# A nanobody against a RelE/StbE family toxin

The target was a bacterial mRNA interferase toxin of the RelE/StbE family: MEIIWGSSFKKAYKKITKADPQLKNKIIKCLGLFANDPFHSSLNTHKLSGKLKDLWAFSVDNDCRVVFNFLDDGNVIMVDIGKHDEVY

The starting binder was this nanobody: QVQLVESGGGSVQAGGSLRLSCAASGSIGPFEAMGWYRQAPGKQRELVAAILSNGIPIYADFVKGRFTISRDNAKNTVYLQMNSLKPEDTAVYYCKAIQEDPRDPDRVEDYWGQGTQVTVSS

The two are predicted to dock like this:
Amino acid sequence: MEIIWGSSFKKAYKKITKADPQLKNKIIKCLGLFANDPFHSSLNTHKLSGKLKDLWAFSVDNDCRVVFNFLDDGNVIMVDIGKHDEVY
Amino acid sequence: QVQLVESGGGSVQAGGSLRLSCAASGSIGPFEAMGWYRQAPGKQRELVAAILSNGIPIYADFVKGRFTISRDNAKNTVYLQMNSLKPEDTAVYYCKAIQEDPRDPDRVEDYWGQGTQVTVSS
């Protein structure tokens, strides 16, 4: 499974890791876990609803979420990252 | 409550095939994803394959086209067709289902089967 970094995700990642450098290590570890098992229980991977229907989210920690989607080939594109209230 | 029942495990020689089935009962609504995990002795449980409610399959890299996951949403059943089996595929295979928490859409509940043994001899 390949994880594709979308342009919006790259921009949001640079912003959040500049403001919180320790989050960078958490994100990298979380992406490694996600690549092996996107449904690992610690990630709380779930489908979004409303305007974000057809998108998914997983948790980096209690506050930080990644928004992503599964592609038709089973690969993943990351769309956004940020604090829970900022990305939902 | 939700119960997952696996079947189809057994012993085969290398190069053989098996088809696993996992039927879910006691669910009020559909599962967002269902899948198969495996655990060999002394190893951590690892994802083999999962399938989303919309039919998109996800495979671990070690599968390499040997396994095919499918689901019958009407019966809440997931299948794993395992072809070209190797001795390293020997493990207990567990079914997993993920359902959105009806009170908190940001949370999911995980359900596990009891496992079925797959043994591949050389």

In the starting model, the nanobody's three binding loops, CDR1 to CDR3, covered target Phe39, Trp56 and Phe70 and the polar stretch from Asn44 to Lys47, while its framework met target Asp37. Residues are numbered sequentially along each chain, without an antibody scheme, and every change is to the binder. All the structures and effects on binding described here were computed, and none was measured in a laboratory.

## CDR2 and the polar rim

We begin with Ile28Thr/Pro57Ala. Binder Ile28, in CDR1, made no lasting target contact, and Pro57, in CDR2, only grazed target Gly74. The variant ranked better and became the best design so far. Both new residues stayed peripheral, but binder Ile56 gained contact with target Phe70, while Ile58 left target Phe39. Removing the proline may have let CDR2 settle differently, though neither change was tested alone.

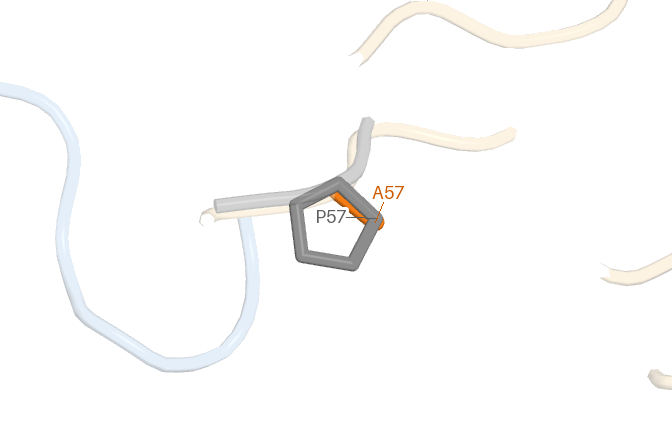
Pro57Ala, with no target residue near enough to draw; close-ups show old side chains in gray, new ones in orange and target residues in blue. Each close-up shows one of several predicted models, with close polar atoms joined by dashes; some don't hold up in repeat predictions, and the text doesn't count them.

Leu52Thr/Arg107Tyr changed a CDR2 leucine lying against target Phe39, Trp56 and Phe70, and a CDR3 arginine that brushed target Asn44. Computed binding stayed about level, and the pair was set aside. The smaller threonine gave up Phe39 but held the other rings, and the tyrosine settled against Asn44, so gains and losses may have balanced.

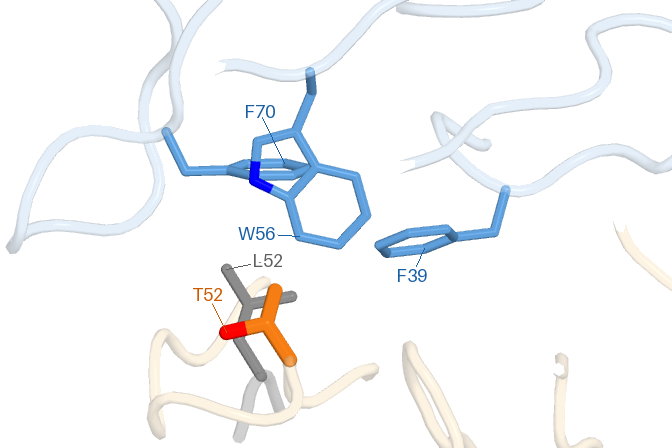
Leu52Thr beside target Phe39, Trp56 and Phe70.

In Val108Ile/Asp110Gly, both in CDR3, the valine had rested on target His46 and the aspartate had just reached target Ser41. This variant underperformed in silico and was dropped. Isoleucine kept His46 and made a backbone hydrogen bond to target Asn44, while glycine lost touch with the target. Extra bulk or a looser loop could have been the cost.

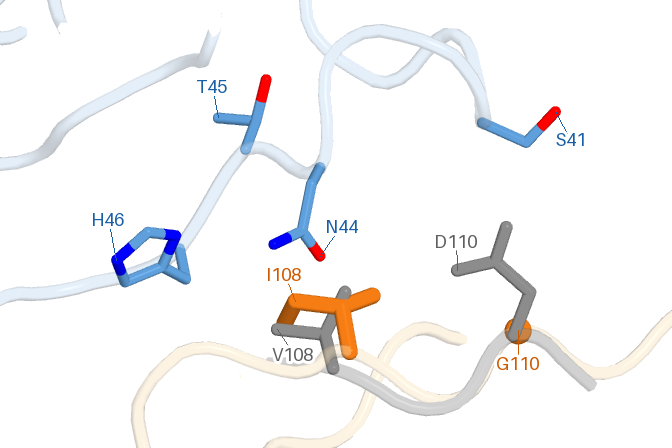
Val108Ile/Asp110Gly near target Ser41, Asn44, Thr45 and His46.

Ser53Asp/Arg107Tyr/Asp110Glu combined a CDR2 serine that had no stable partner with the light CDR3 contacts to target Asn44 and Ser41. It was predicted to bind better, and all three changes were carried forward. Asp53 formed a salt bridge with target Lys47, Tyr107 lay against Asn44, and the longer Glu110 hydrogen-bonded to Ser41. Binder Asp106 also gained contact with target Tyr88. Better charge pairing and reach plausibly helped, but the credit belongs to the set.

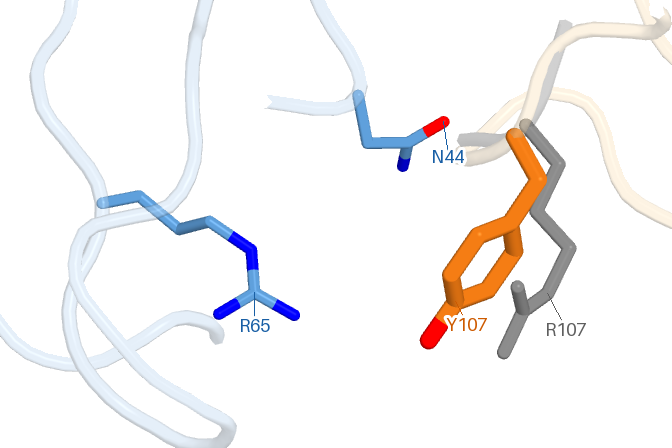
Arg107Tyr with target Asn44 and Arg65.

Asp53Tyr/Ile98His then replaced that salt-bridging aspartate and a CDR3 isoleucine touching target Phe39. The ranking hardly moved, so the best design so far stood. Tyr53 found no partner, and binder Asp106 lost its hydrogen bonds to target His46 and His84. New bonds may have compensated: His98, still against Phe39, reached the backbone of target Thr45, and binder Glu100 reached that of target Lys47.

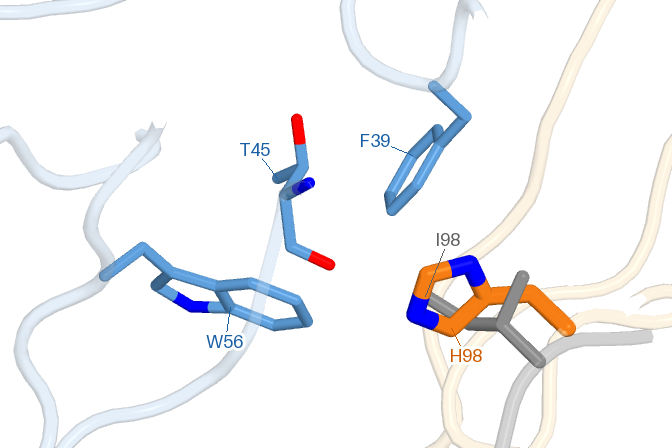
Ile98His among target Phe39, Thr45 and Trp56.

Glu32Gln/Leu52Thr paired a CDR1 glutamate resting against target Lys47 with the leucine on the aromatic patch. Computed binding went up, making this the best design so far. Gln32 hydrogen-bonded to the Lys47 backbone and also touched target Trp56, while Thr52 again released target Phe39. Unlike a charged glutamate, glutamine can donate a hydrogen bond to a backbone carbonyl. Since Leu52Thr had appeared in a neutral variant, glutamine seemed the likelier contributor.

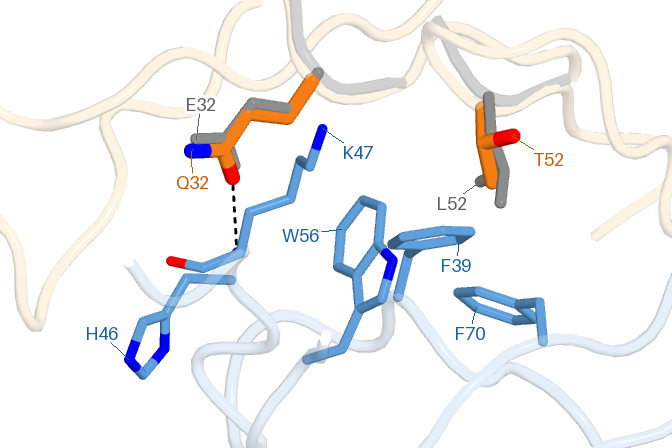
Glu32Gln/Leu52Thr with target Phe39, His46, Lys47, Trp56 and Phe70.

## CDR3 and the surroundings of target Phe39

Ile58Gly/Asp106Glu/Tyr107Gln altered the binder's contacts with target Phe70, through Ile58, and target Asn44, through Tyr107. It also lengthened Asp106, which bonded through its backbone to target Asn44 and His46, hydrogen-bonded to target His84 and leaned on target Tyr88. The variant ranked far worse and was discarded. Glycine left Phe70 and glutamine only skimmed Asn44. Glu106 kept most contacts but lost the backbone bond to His46. Lost packing probably contributed.

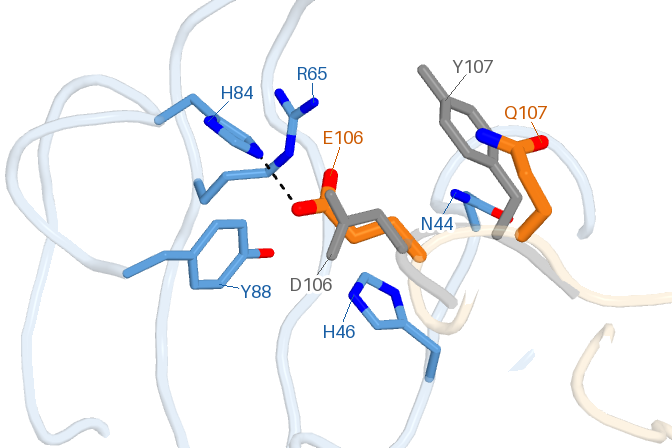
Asp106Glu/Tyr107Gln near target Asn44, His46, Arg65, His84 and Tyr88.

Ala33Glu/Ile98Leu changed CDR1 and CDR3 residues that both touched target Phe39. The pair was predicted to be very harmful and was not kept. No reliable binding arrangement emerged, so new contacts could not be read. A larger, charged side chain pressed against a phenyl ring is a reasonable suspect, although the leucine was not cleared.

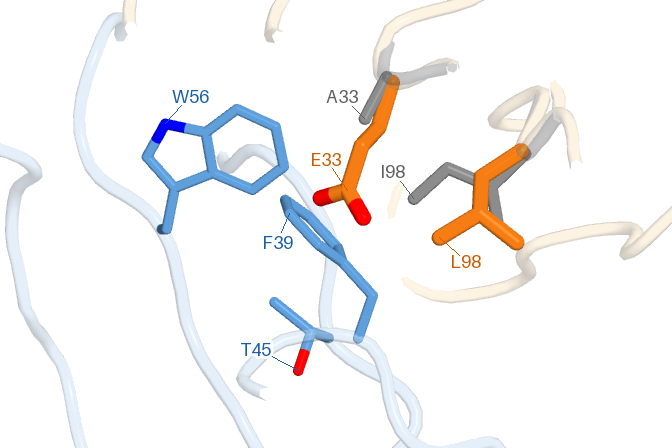
Ala33Glu/Ile98Leu laid onto the earlier design's pose, with target Phe39, Thr45 and Trp56.

Lys96Asn/Asp106Asn removed two CDR3 charges: the lysine that hydrogen-bonded to the backbone of target Phe39, and the aspartate beside target His84. Computed binding fell sharply, and both original residues stayed. The binder shifted, Asn96 had no lasting contact, and Asn106 barely reached target Asn44 and His84. Asparagine was probably too short to replace lysine, and may have been a weaker partner for histidine than aspartate.

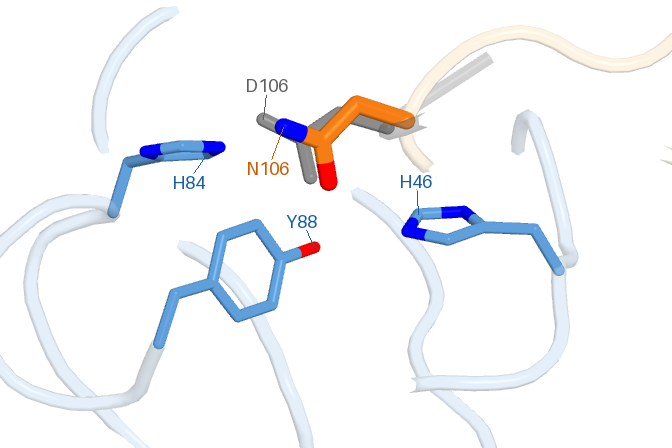
Asp106Asn with target His46, His84 and Tyr88.

Gln32Tyr/Lys96Trp put aromatic rings in place of the residues bonding to the backbone at target Lys47 and Phe39. It ranked far worse and was rejected. In an altered pose, Tyr32 met target Ile28 and Lys29 instead, Trp96 had no stable partner, and binder Glu110 lost target Ser41. The bulky rings apparently could not reproduce the original bonding geometry.

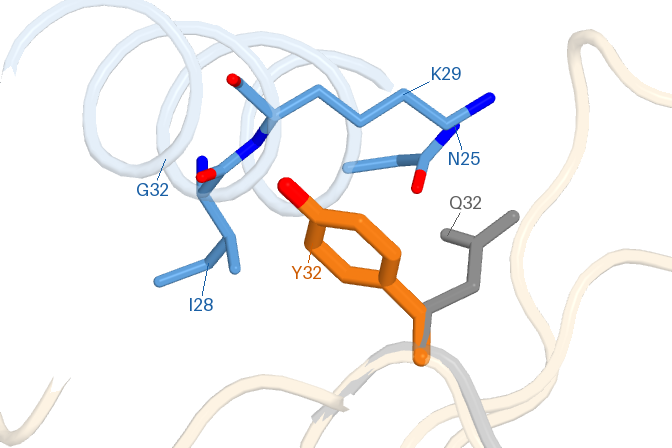
Gln32Tyr with the old binder laid onto the new pose, near target Asn25, Ile28, Lys29 and Gly32.

Gln32Leu/Ile98Leu/Asp106Gly revisited the binder's contacts with target Lys47, Phe39 and the His84 region, respectively. This combination underperformed by a wide margin in silico and went no further. The leucines kept their nonpolar contacts, but Leu32 lacked the hydrogen bond to Lys47. Gly106 retained only its backbone bond to target Asn44, and binder Tyr107 and Val108 lost contacts there. Nonpolar contact seemingly could not make up for the missing polar network.

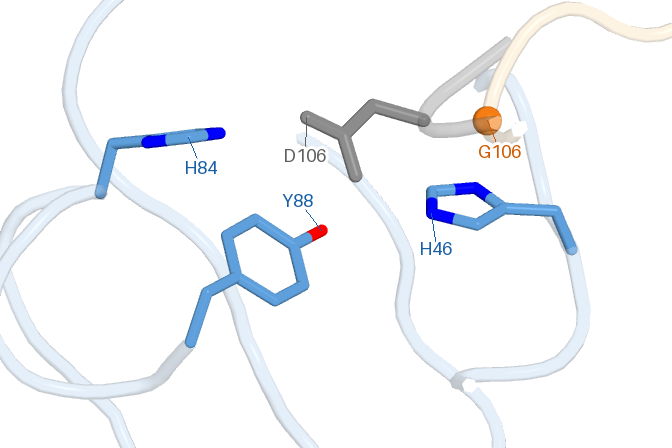
Asp106Gly beside target His46, His84 and Tyr88.

## Along target Phe70 and the Asn44 loop

Ile58Val/Pro105Ala trimmed the isoleucine on target Phe70 and a CDR3 proline that grazed target His46 and Lys47. The changes were predicted to be harmless, but brought no clear gain and were not adopted. Valine held Phe70 and added target Pro38, while alanine remained marginal. A slightly smaller branched side chain appeared sufficient at 58.

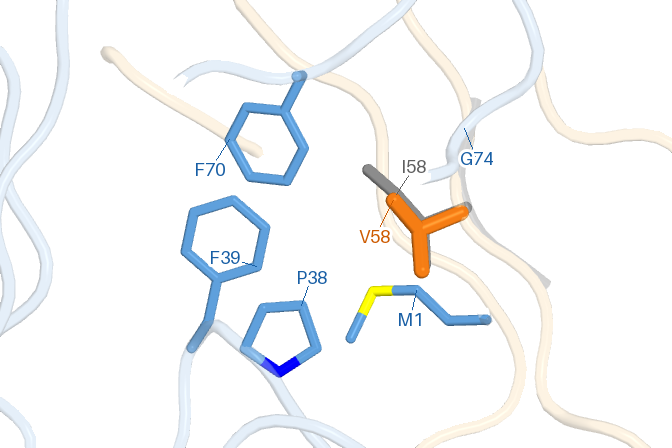
Ile58Val among target Met1, Pro38, Phe39, Phe70 and Gly74.

Gln32Glu/Val108His restored the starting glutamate opposite target Lys47 and replaced the valine that touched target His46 and bonded through its backbone to target Asn44. The variant was predicted to bind worse and was dropped. Glu32 lost the hydrogen bond to the Lys47 backbone, consistent with a preference for the amide. His108 gained hydrogen bonds to Asn44 and target Thr45 but left His46, so those new bonds did not rescue the pair.

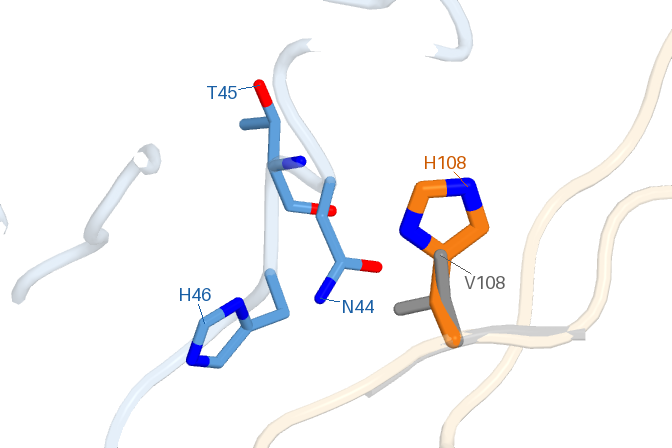
Val108His with target Asn44, Thr45 and His46.

Ile56Phe/Lys96Arg enlarged a CDR2 residue lying on target Phe70 and Leu71, along with the lysine bonded to target Phe39. Computed binding went down, and neither change was kept. Phe56 added target Asp72, and Arg96 preserved the backbone bond while also resting against Phe39. The contacts did not explain the decline.

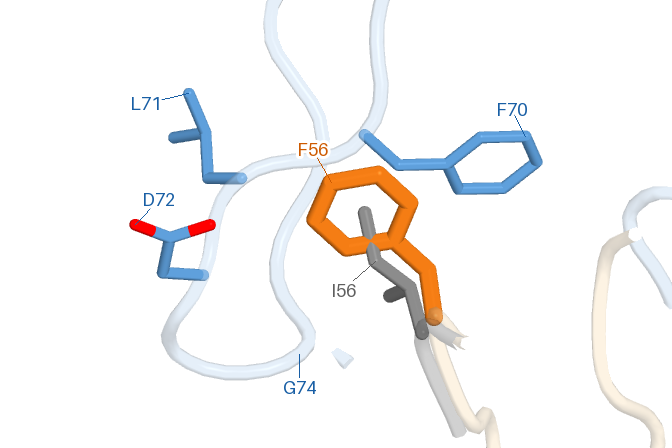
Ile56Phe near target Phe70, Leu71, Asp72 and Gly74.

Ile56Val/Ile58Arg/Val108Ile changed both isoleucines on target Phe70 and the valine on target His46. It ranked far worse and was abandoned. The prediction gave no trustworthy placement of the binder. Arginine may have been too long and charged for a spot where valine had been tolerated, but Val108Ile had also appeared in an earlier weaker variant.

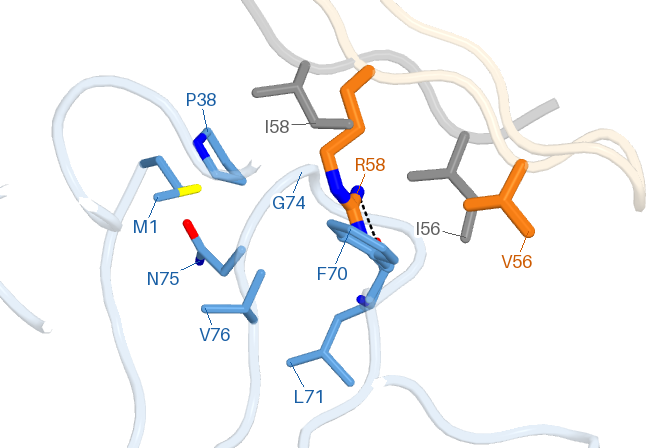
Ile56Val/Ile58Arg with target Met1, Pro38, Phe70, Leu71, Gly74, Asn75 and Val76.

## The aromatic patch and its neighbors

Thr52Ser/Asp53Asn took a methyl group from the residue touching target Trp56 and Phe70, and the charge from the partner of target Lys47. The pair was predicted to be harmful and was left behind. Serine lost Phe70, and asparagine made a hydrogen bond in place of the salt bridge. Either loss could have mattered, though the bridge had earlier been given up without a net penalty when other bonds formed.

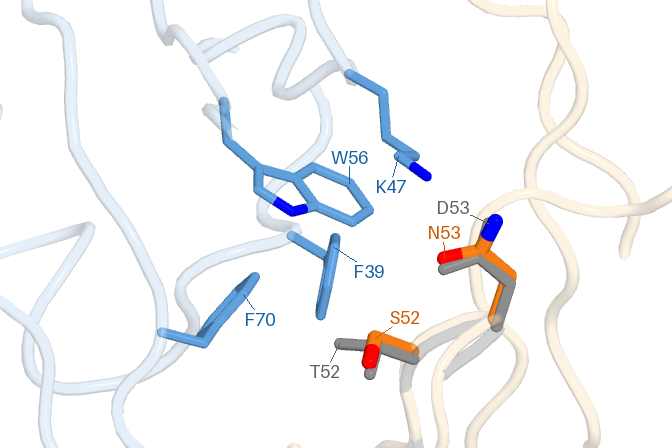
Thr52Ser/Asp53Asn beside target Phe39, Lys47, Trp56 and Phe70.

Ala33Met/Val108Leu added nonpolar bulk where alanine met target Phe39 and valine met target His46. Computed binding dropped steeply, so the smaller residues stayed. Both contacts survived, but Leu108 lost the backbone bond to target Asn44, and binder Asp106 lost its bonds to target His46 and His84. Crowding may have displaced CDR3.

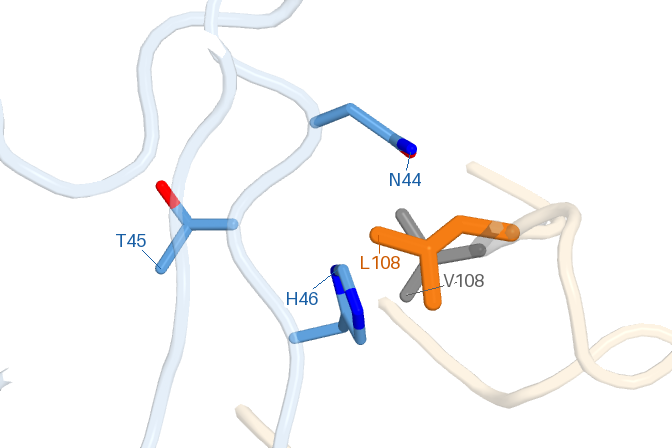
Ala33Met/Val108Leu, showing Val108Leu with target Asn44, Thr45 and His46.

Ala50Tyr/Ala57Val enlarged two CDR2 alanines, the first against target Phe39 and the second just reaching target Gly74. The variant was predicted to bind much worse and was not retained. The new residues had the same partners, while binder Ile56 lost target Leu71. The contacts explained little, though a tyrosine may simply have been too large beside Phe39.

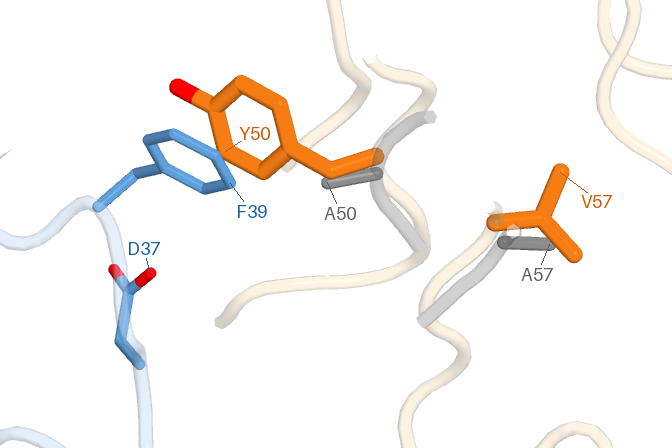
Ala50Tyr/Ala57Val with target Asp37 and Phe39.

Thr52Ile/Pro105Ser changed the threonine on target Trp56 and Phe70 and the proline at the edge of target His46 and Lys47. It ranked about the same, leaving the best design so far in place. Isoleucine regained target Phe39, and serine remained peripheral. That extra aromatic contact therefore seemed dispensable.

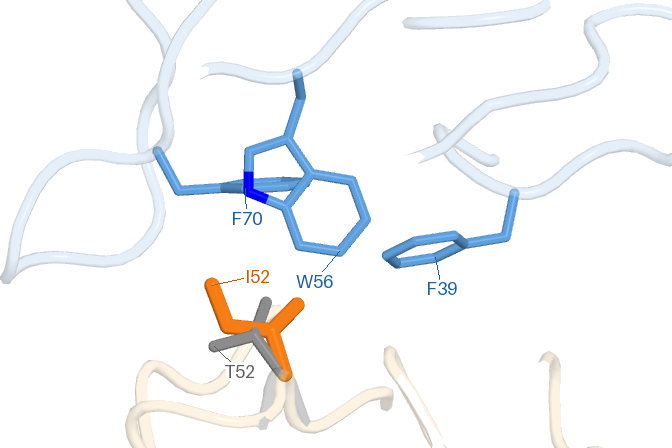
Thr52Ile against target Phe39, Trp56 and Phe70.

## What this target wants from a binder

The best design overall carried Ile28Thr/Glu32Gln/Leu52Thr/Ser53Asp/Pro57Ala/Arg107Tyr/Asp110Glu. It ranked far better than the start, and its interface was predicted with confidence.

Its sequence was: QVQLVESGGGSVQAGGSLRLSCAASGSTGPFQAMGWYRQAPGKQRELVAAITDNGIAIYADFVKGRFTISRDNAKNTVYLQMNSLKPEDTAVYYCKAIQEDPRDPDYVEEYWGQGTQVTVSS

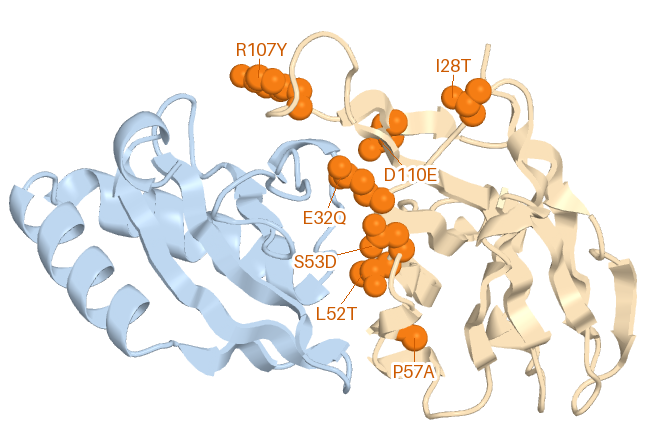
The whole final complex, with the target in pale blue, the binder in pale orange and side chains that differ from the start as orange spheres.

Because changes came in groups, these preferences are inferences. Around target Phe39, the predictions favored small residues at binder 33 and 50, alongside Ile98, with Lys96 reaching the target backbone. Over target Trp56 and Phe70, they favored medium, branched side chains: threonine, leucine or isoleucine at 52, isoleucine at 56, and isoleucine or valine at 58. Framework Tyr37 and Leu47 met target Asp37 but were never varied.

On the polar rim, the predictions favored a hydrogen-bond donor, Gln32, and an acid, Asp53, at target Lys47. In CDR3 they favored Asp106 by target His84 and Tyr88, Tyr107 and a compact Val108 along target Asn44 and His46, and Glu110 reaching target Ser41. Binder position 105 was permissive.

The predictions argued against bulk or charge at binder 33, a large ring at 50, glycine or arginine at 58, larger residues at 108, and replacing Lys96 or Asp106. Added contacts alone were a poor guide: the favored design fitted closely around the target's aromatic rings while preserving the hydrogen bonds to its backbone.